The target is a baseplate wedge subunit, possibly a single domain of it, from the tailed bacteriophages (Caudoviricetes).

Target sequence: MIFTSFLPIEYAGHPTADIFHNFKMYVDQASKDLILRDYMIEGSDRPELVSWKLYNDSQYYWVLLMLNAIYDPYHGWIKSQEAVHQSSEYRYKETGGVYHTAYHINDRGKRYYNLYEDDRFPGHWYDKSDHAKEFLQYKGTLVPVSIIEDELNKNEQKRIIKIIAPGDINSFISSLRRIIGSIK

Starting binder, a 70-residue minibinder: GDDDEFSSRSEVDILIAMLEDLMRDPDDEDVVKALKNILEELLKFDPGLSEEQRRFIQNKLRILDEAKKQ

The two are predicted to dock like this:
């Protein structure tokens, strides 16, 4: 029985989240034999618009969310650059804003935090607390990455999602209905 | 933060959207019965529902009862 493993909300503390995760399992089972496709979200299309573009029906947006384990679309779905900027400004308002350096990176993509470069010896990097320059942390070129640049890069990682191919959506729904109908 | 409350309500909205889609085909009585039981369990054991979500679930249950009679 779908709900027999759940305790009442007063005792378990996670009734709706537990229900959602159980249904995610059924979605995964229904898609098990399908070859999922990668889809590149255009601009900042909301889940409903992506559903309409793929399936000619905006109501399949829940498939996109559940298939990609996006339980909270506010955090898990790609945002416009403006929305990223606004949320980042709110988050970092107490630390001088979003244009401050978040970290530096080297040519291999390794991140270095809380460093400053010696003005007199370019390529010599020290921890910001090391005013005497006693402990060299890195020698070479490091490129600064601002907070807003880092937030925009993280947002872009959400652009590609897994989808049920448009031609398979009816088979997927039929399989899911069969799985749900067999629950006693 | 502010997002924790939206997280719980977002999950319910996703579940409701799924249940709505699965209810589109009234010919499968086993599926309709299972979906009705799921909605009843969600309504019975989830005092964390918003008033809007609760009314929406109640309306879907009424629609399922009307469709069964037809």
């Amino acid at each position: 029985m779908i709900f027999t493993s759940f305790l009442p909300i007063e005792y378990a503390g996670h009734p709706t989240a537990d229900i959602f995760h159980n249904f995610k399992m059924y979605v995964d089972q229904a898609s098990k034999d399908l070859i999922l496709r990668d889809y590149m979200i255009e601009g900042s299309d909301r889940p409903e618009l992506v559903s309409w573009k793929l399936y000619n029906d905006s109501q399949y947006y829940w498939v996109l969310l559940m298939l990609n384990a996006i339980y909270d679309p506010y955090h898990g779905w790609i945002k416009s650059q403006e929305a990223v900027h606004q949320s980042s400004e709110y988050r970092y308002k107490e630390t001088g804003g979003v244009y401050h350096t978040a970290y530096h990176i080297n040519d291999r993509g390794k991140r270095y935090y809380n460093l400053y470069e010696d003005d007199r010896f370019p390529g010599h990097w020290y921890d910001k607390s090391d005013h005497a320059k006693e402990f060299l942390q890195y020698k070479g070129t490091l490129v600064p990455v601002s907070i807003i640049e880092d937030e925009l890069n993280k947002n872009e990682q959400k652009r590609i999602i897994k989808i049920i191919a448009p031609g398979d959506i009816n088979s997927f729904i039929s399989s899911l209905r069969r799985i749900i109908g067999s629950i006693k | 933060g502010d997002d924790d409350e939206f997280s719980s309500r977002s999950e319910v909205d996703i579940l409701i959207a799924m249940l709505e889609d699965l209810m589109r085909d009234p010919d499968d009585e086993d599926v309709v019965k299972a979906l009705k039981n799921i909605l009843e369990e969600l309504l019975k054991f989830d005092p964390g529902l918003s008033e809007e979500q609760r009314r929406f679930i109640q309306n879907k249950l009424r629609i399922l009862d009307e469709a069964k009679k037809q």

The site combines helices bearing target Phe20, Phe23, Trp62 and Arg177 with loops bearing Asp57, Gln59 and Tyr71. The binder meets it mainly through its first two helices. All structures and outcomes here come from computational prediction, not measurement. Each step mutates the reference, the best binder so far.

## Step 1: Position 21

What does D21T do in the binder's first helix?

Result: Predicted affinity rises, and this becomes the reference. Like aspartate, threonine packs against target Tyr60 and Trp62 and hydrogen-bonds to Trp62, but it adds a bond to Gln59. An uncharged residue may suit these aromatic surroundings better.

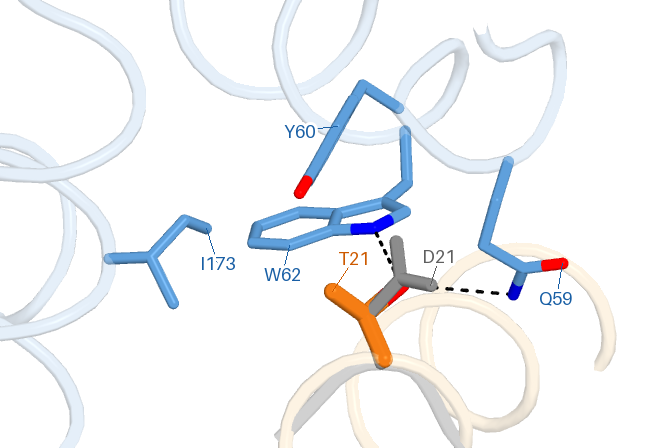
D21T beside target Gln59, Tyr60 and Trp62, with the old side chain gray, the new one orange and target residues blue. Throughout, dashed lines are the polar contacts of just the one model drawn; only those that persist from model to model count as bonds in the text.

## Step 2: Around the second helix

How does V12A+D30T+L42Y+F45R fare?

Result: It underperforms in silico and is dropped. Binder Tyr42 and Thr30 settle against target Ile19 and Gly181, but position 45 gives up its packing on Ile19. That loss may matter, though four mutations and a shifted pose obscure the cause.

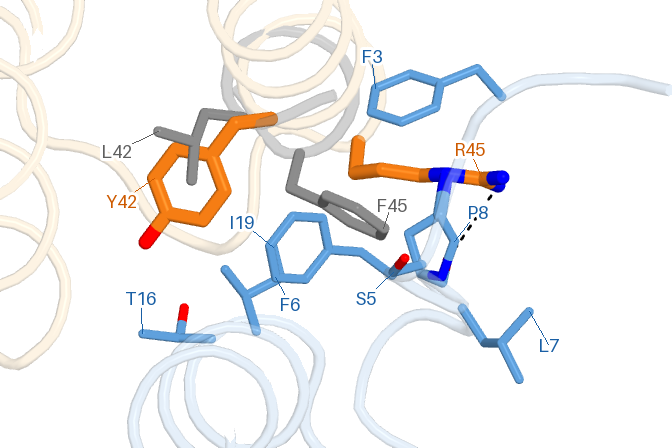
F45R and L42Y near target Pro8, Thr16 and Ile19.

## Step 3: The N-terminus

Does D3P make a difference?

Result: Predicted binding is essentially unchanged, so the reference stays. Proline rests on target Tyr74, where aspartate had no lasting contact, but the binder shifts and its Glu20 loses a hydrogen bond to target Gln59.

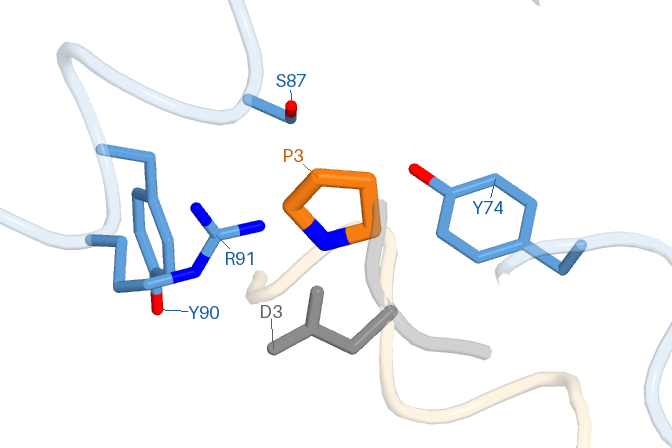
D3P near target Tyr74.

## Step 4: Positions 9 and 18

What follows from R9K+M18H?

Result: Predicted affinity falls sharply, and the pair is rejected. Position 9 makes no stable contact either way. Binder His18 touches target Phe23, Trp62 and Leu176, as methionine did, in a shifted pose. Placing a rigid, polar ring among these hydrophobic residues is the likely cost, although it is not tested alone.

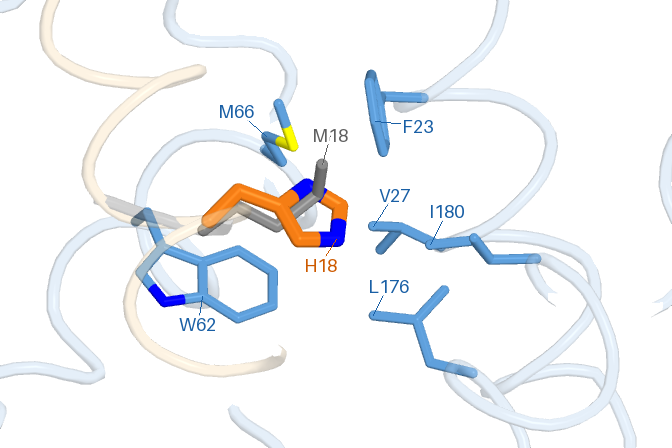
M18H among target Phe23, Trp62 and Leu176.

## Step 5: Four scattered positions

Where does D2I+S8V+A17N+D46Y lead?

Result: The calculation shows no clear preference, and the reference holds. Binder Ile2 reaches target Gln86, and Tyr46 lies against target Pro15 and Thr16. Binder Asn17 hydrogen-bonds to target Tyr61 but loses alanine's contacts with Gln59 and Trp62, so gains and losses may cancel.

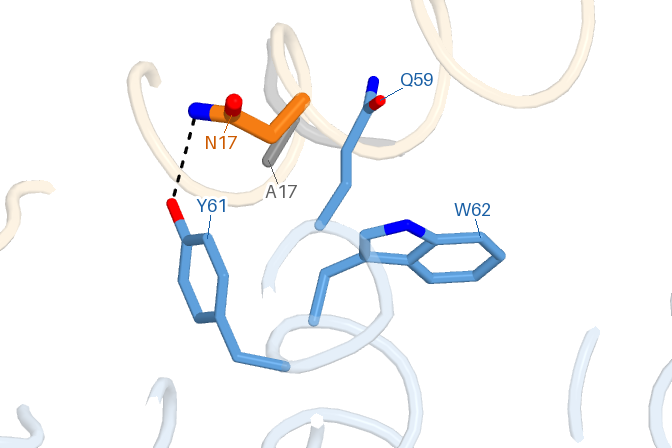
A17N beside target Gln59, Tyr61 and Trp62.

## Step 6: Position 38

What happens when I38V trims the second helix?

Result: The modelled interaction is about as strong as before, and isoleucine stays. Valine keeps target Phe23 and adds Phe6 as the pose moves, while binder Met18 and Ala34 lose target Leu176 and Ile180.

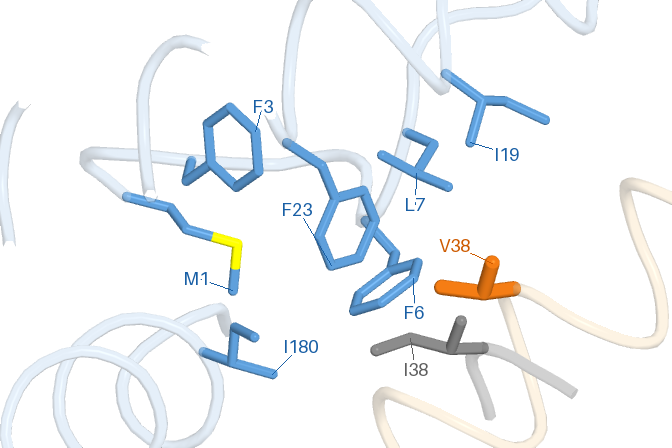
I38V near target Phe6 and Phe23.

## Step 7: Positions 10 and 11

What do the hydrophobic mutations S10W+E11I bring?

Result: They perform on a par with the reference in silico and are set aside. Tryptophan packs on target Pro73, which serine only grazed, and isoleucine adds Thr16 to the existing Phe20 contact. The pose shifts, and the extra packing brings no evident advantage.

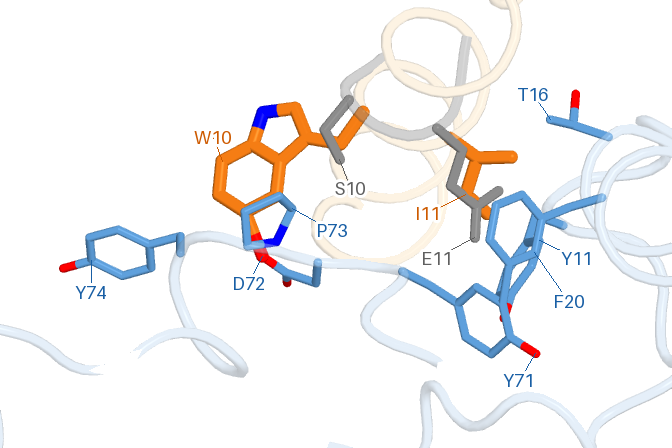
S10W and E11I near target Thr16, Phe20 and Pro73.

## Step 8: Position 14

How does the site respond to I14Y?

Result: The mutation is predicted to impair binding and is discarded. Isoleucine nestles against target Phe20, Leu65 and Met66. Tyrosine keeps only Leu65 of these and reaches Tyr61 and Pro73 instead, suggesting that its ring fits the original hollow poorly.

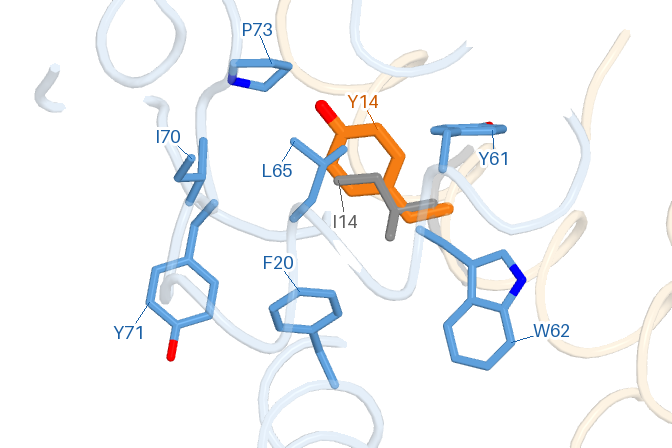
I14Y among target Phe20, Tyr61, Leu65 and Pro73.

## Step 9: Charged positions

What comes of E11S+R24Y+D25Y+D30E?

Result: Predicted affinity holds level, and the reference is retained. Binder position 24 loses its salt bridge to target Asp57, while Glu30 forms one with target Lys184, perhaps compensating. Positions 11 and 25 keep their contacts with target Phe20 and Arg177, the latter a backbone hydrogen bond.

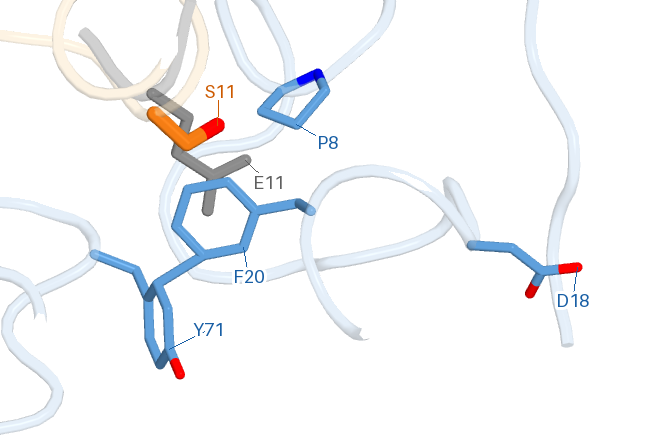
E11S beside target Phe20 and Tyr71.

## Step 10: Two leucines

Does A17L+P47L change the picture?

Result: The pair is neutral in the calculation and is not kept. Binder Leu17 packs on target Tyr61 and Trp62, as alanine did, but without the backbone bond to Gln59. Binder Leu47 finds target Thr16 in an altered pose.

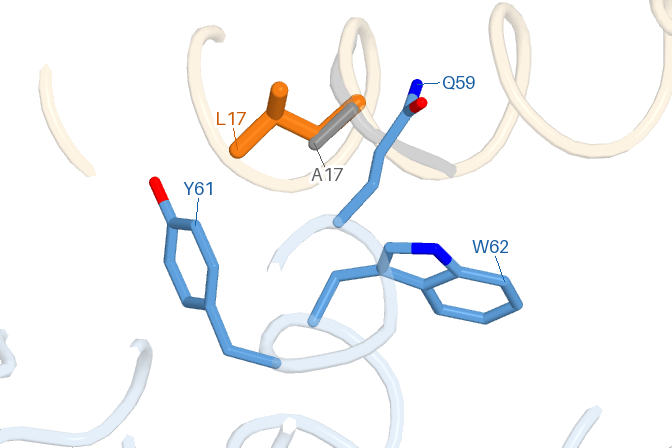
A17L beside target Gln59, Tyr61 and Trp62.

## Step 11: Larger side chains

What is the effect of D2H+A17R+L22F+L42F?

Result: The modelled interaction gets weaker, so the reference stands. Binder Phe22 adds target Trp62, Ile173 and Ile180 to leucine's partners, and Phe42 packs on target Ile19. Yet the pose shifts, and binder Met18 and Thr21 lose target Leu176 and Tyr60. Crowding is plausible, but no single mutation can be blamed.

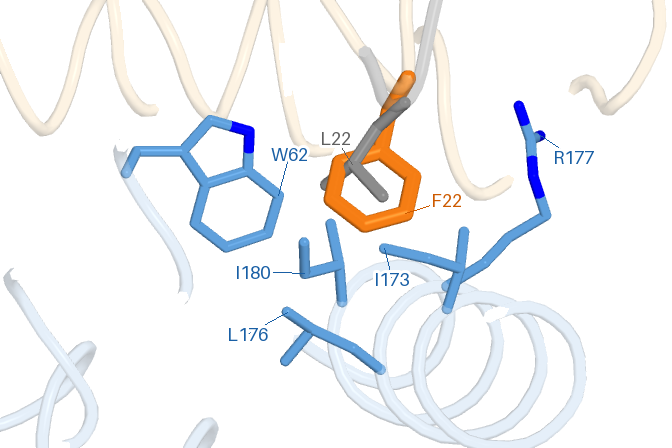
L22F among target Trp62, Ile173, Leu176, Arg177 and Ile180.

## Step 12: Position 21 again

How does T21L compare?

Result: Predicted binding hardly moves, and threonine stays. Leucine keeps the packing on target Tyr60 and Trp62 without either hydrogen bond. This suggests that the gain in step 1 owes more to removing aspartate's charge than to adding a bond.

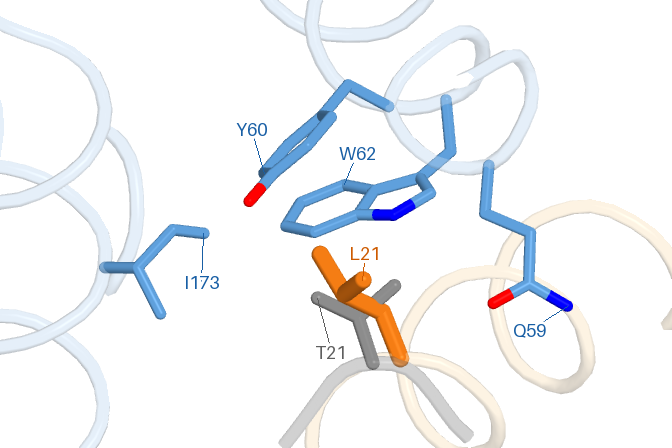
T21L beside target Gln59, Tyr60 and Trp62.

## Step 13: Across three helices

What does S10F+L15M+K33R+I57V do?

Result: It outperforms the reference in silico and replaces it. Binder Phe10 covers target Leu65, Tyr71, Asp72 and Pro73, where serine made only glancing contact. Binder Met15 adds target Phe20 to Ile19 and Phe23. Binder Arg33 hydrogen-bonds to the backbone of target Gly181 and Ile183, which lysine did not engage, while Val57 stays off the interface. The credit cannot be apportioned.

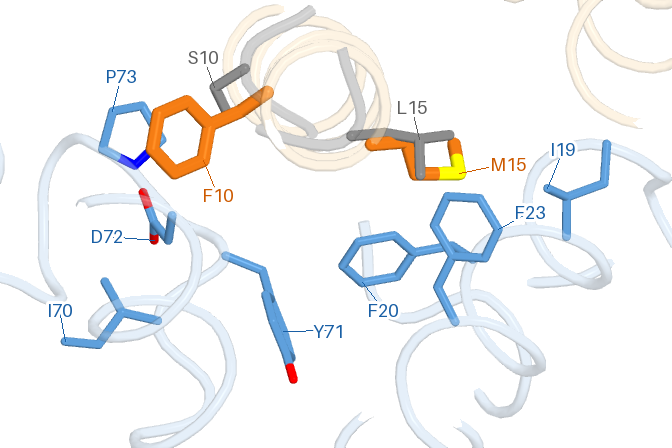
S10F and L15M near target Ile19, Phe20, Phe23, Tyr71 and Pro73.

## Step 14: Positions 11 and 24

How is E11M+R24P received?

Result: The pair is disfavored by the calculation and dropped. Methionine keeps glutamate's contact with target Phe20, but proline loses arginine's contacts with Asp57 and Gln59. Since that salt bridge disappears in step 9 without a net penalty, proline may also be straining the helix end.

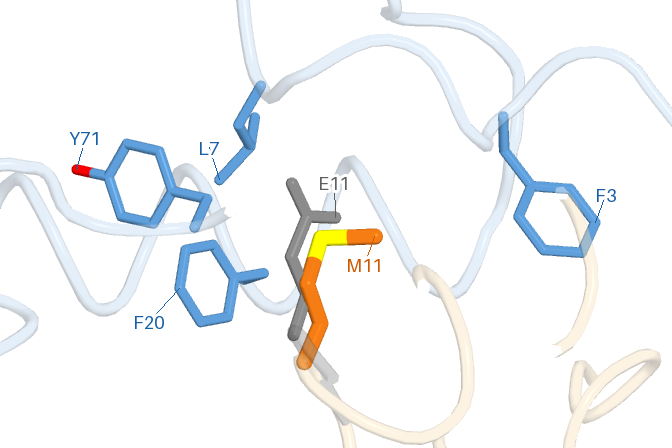
E11M beside target Phe20 and Tyr71.

## Step 15: Positions 19 and 45

What happens with L19W+F45S?

Result: The modelled interaction gets stronger, making this the reference. Binder position 19 loses its contact with target Phe23. Serine gives up phenylalanine's packing on target Pro15 but hydrogen-bonds to Thr16, as the backbones of binder Asp46 and Pro47 now do too. A small polar residue may let this loop seat more closely, though an indirect effect of tryptophan remains possible.

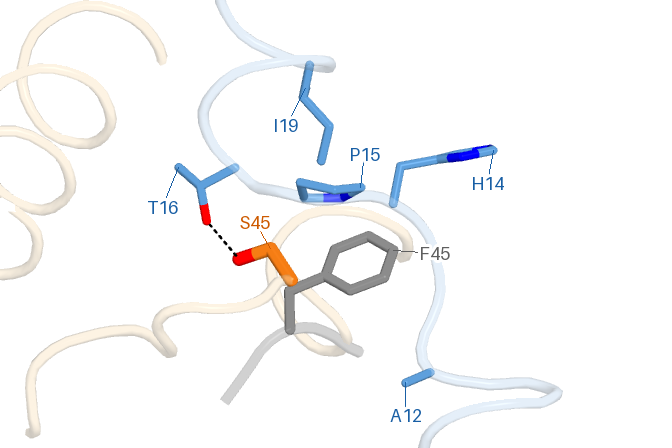
F45S near target Pro15 and Thr16.

## Step 16: Position 14 again

What about a smaller residue, I14T?

Result: Predicted affinity falls, and isoleucine remains. Threonine keeps target Phe20 and Met66 and gains Trp62, but loses Leu65 and Tyr71. Together with step 8, this points to a hollow suited to a medium-sized aliphatic side chain.

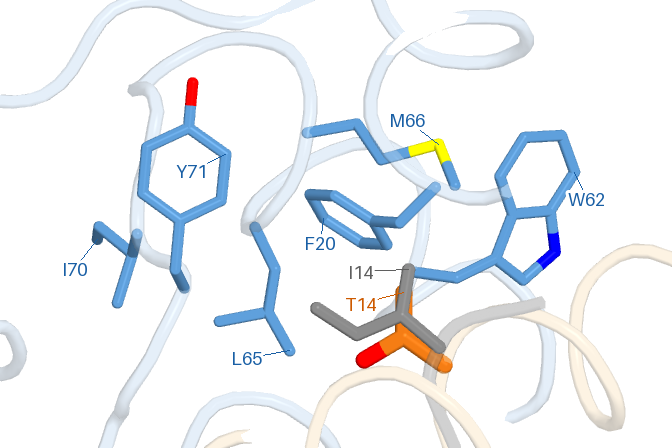
I14T among target Phe20, Trp62, Leu65, Met66 and Tyr71.

## Step 17: Positions 6 and 11

Where does F6D+E11M leave the design?

Result: Predicted binding is much the same, and the reference is unchanged. Aspartate trades phenylalanine's packing on target Pro73 for a hydrogen bond to Tyr74, while methionine adds Ala17 and Tyr71 to Phe20. Methionine's acceptance here strengthens the suspicion of proline in step 14.

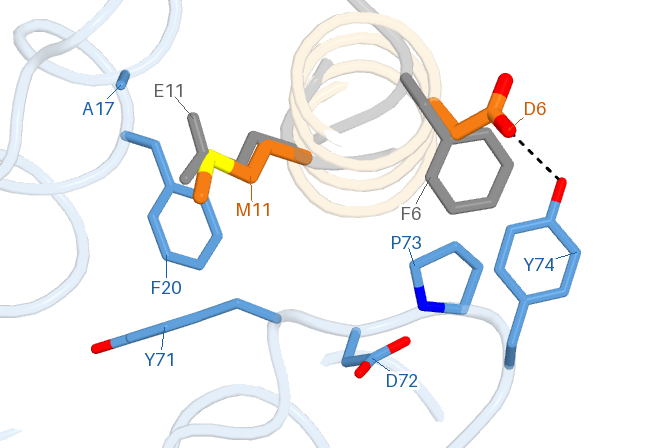
F6D and E11M near target Ala17, Phe20, Tyr71, Pro73 and Tyr74.

## What this target wants

The best design comes from step 15 and carries S10F+L15M+L19W+D21T+K33R+F45S+I57V. It far outperforms the start in silico, with a confidently predicted interface.

Final sequence: GDDDEFSSRFEVDIMIAMWETLMRDPDDEDVVRALKNILEELLKSDPGLSEEQRRFVQNKLRILDEAKKQ

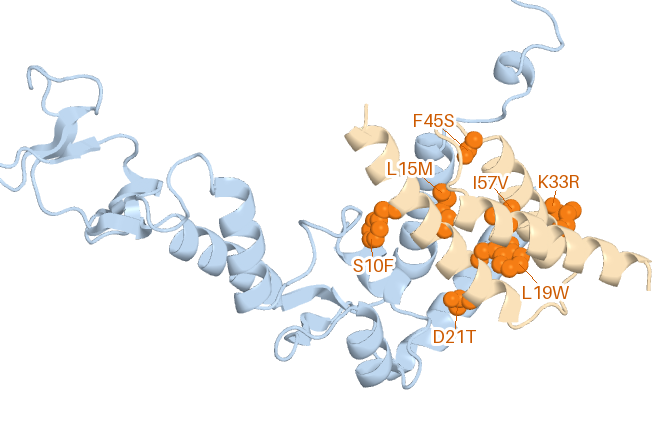
The final complex, with the target pale blue, the binder pale orange and side chains that differ from the start as orange spheres.

The predictions favor an aliphatic core on the binder's first helix: Ile14, Met15, Met18 and Leu22, facing the target surface around Phe20, Phe23, Trp62, Leu65 and Leu176. Binder position 21 does best uncharged, with threonine or leucine.

Around that core, the favored design has binder Phe10 on the target's Tyr71 to Pro73 loop, Arg33 bonding to the target backbone, and a small, polar Ser45 at target Thr16, each introduced alongside other mutations. Binder positions 3, 11 and 38 appear tolerant.

The calculations argue against tyrosine or threonine at binder position 14 and, less certainly, histidine at 18 and proline at 24. Extra contacts alone often leave predicted affinity no higher, particularly when the core loses its own packing.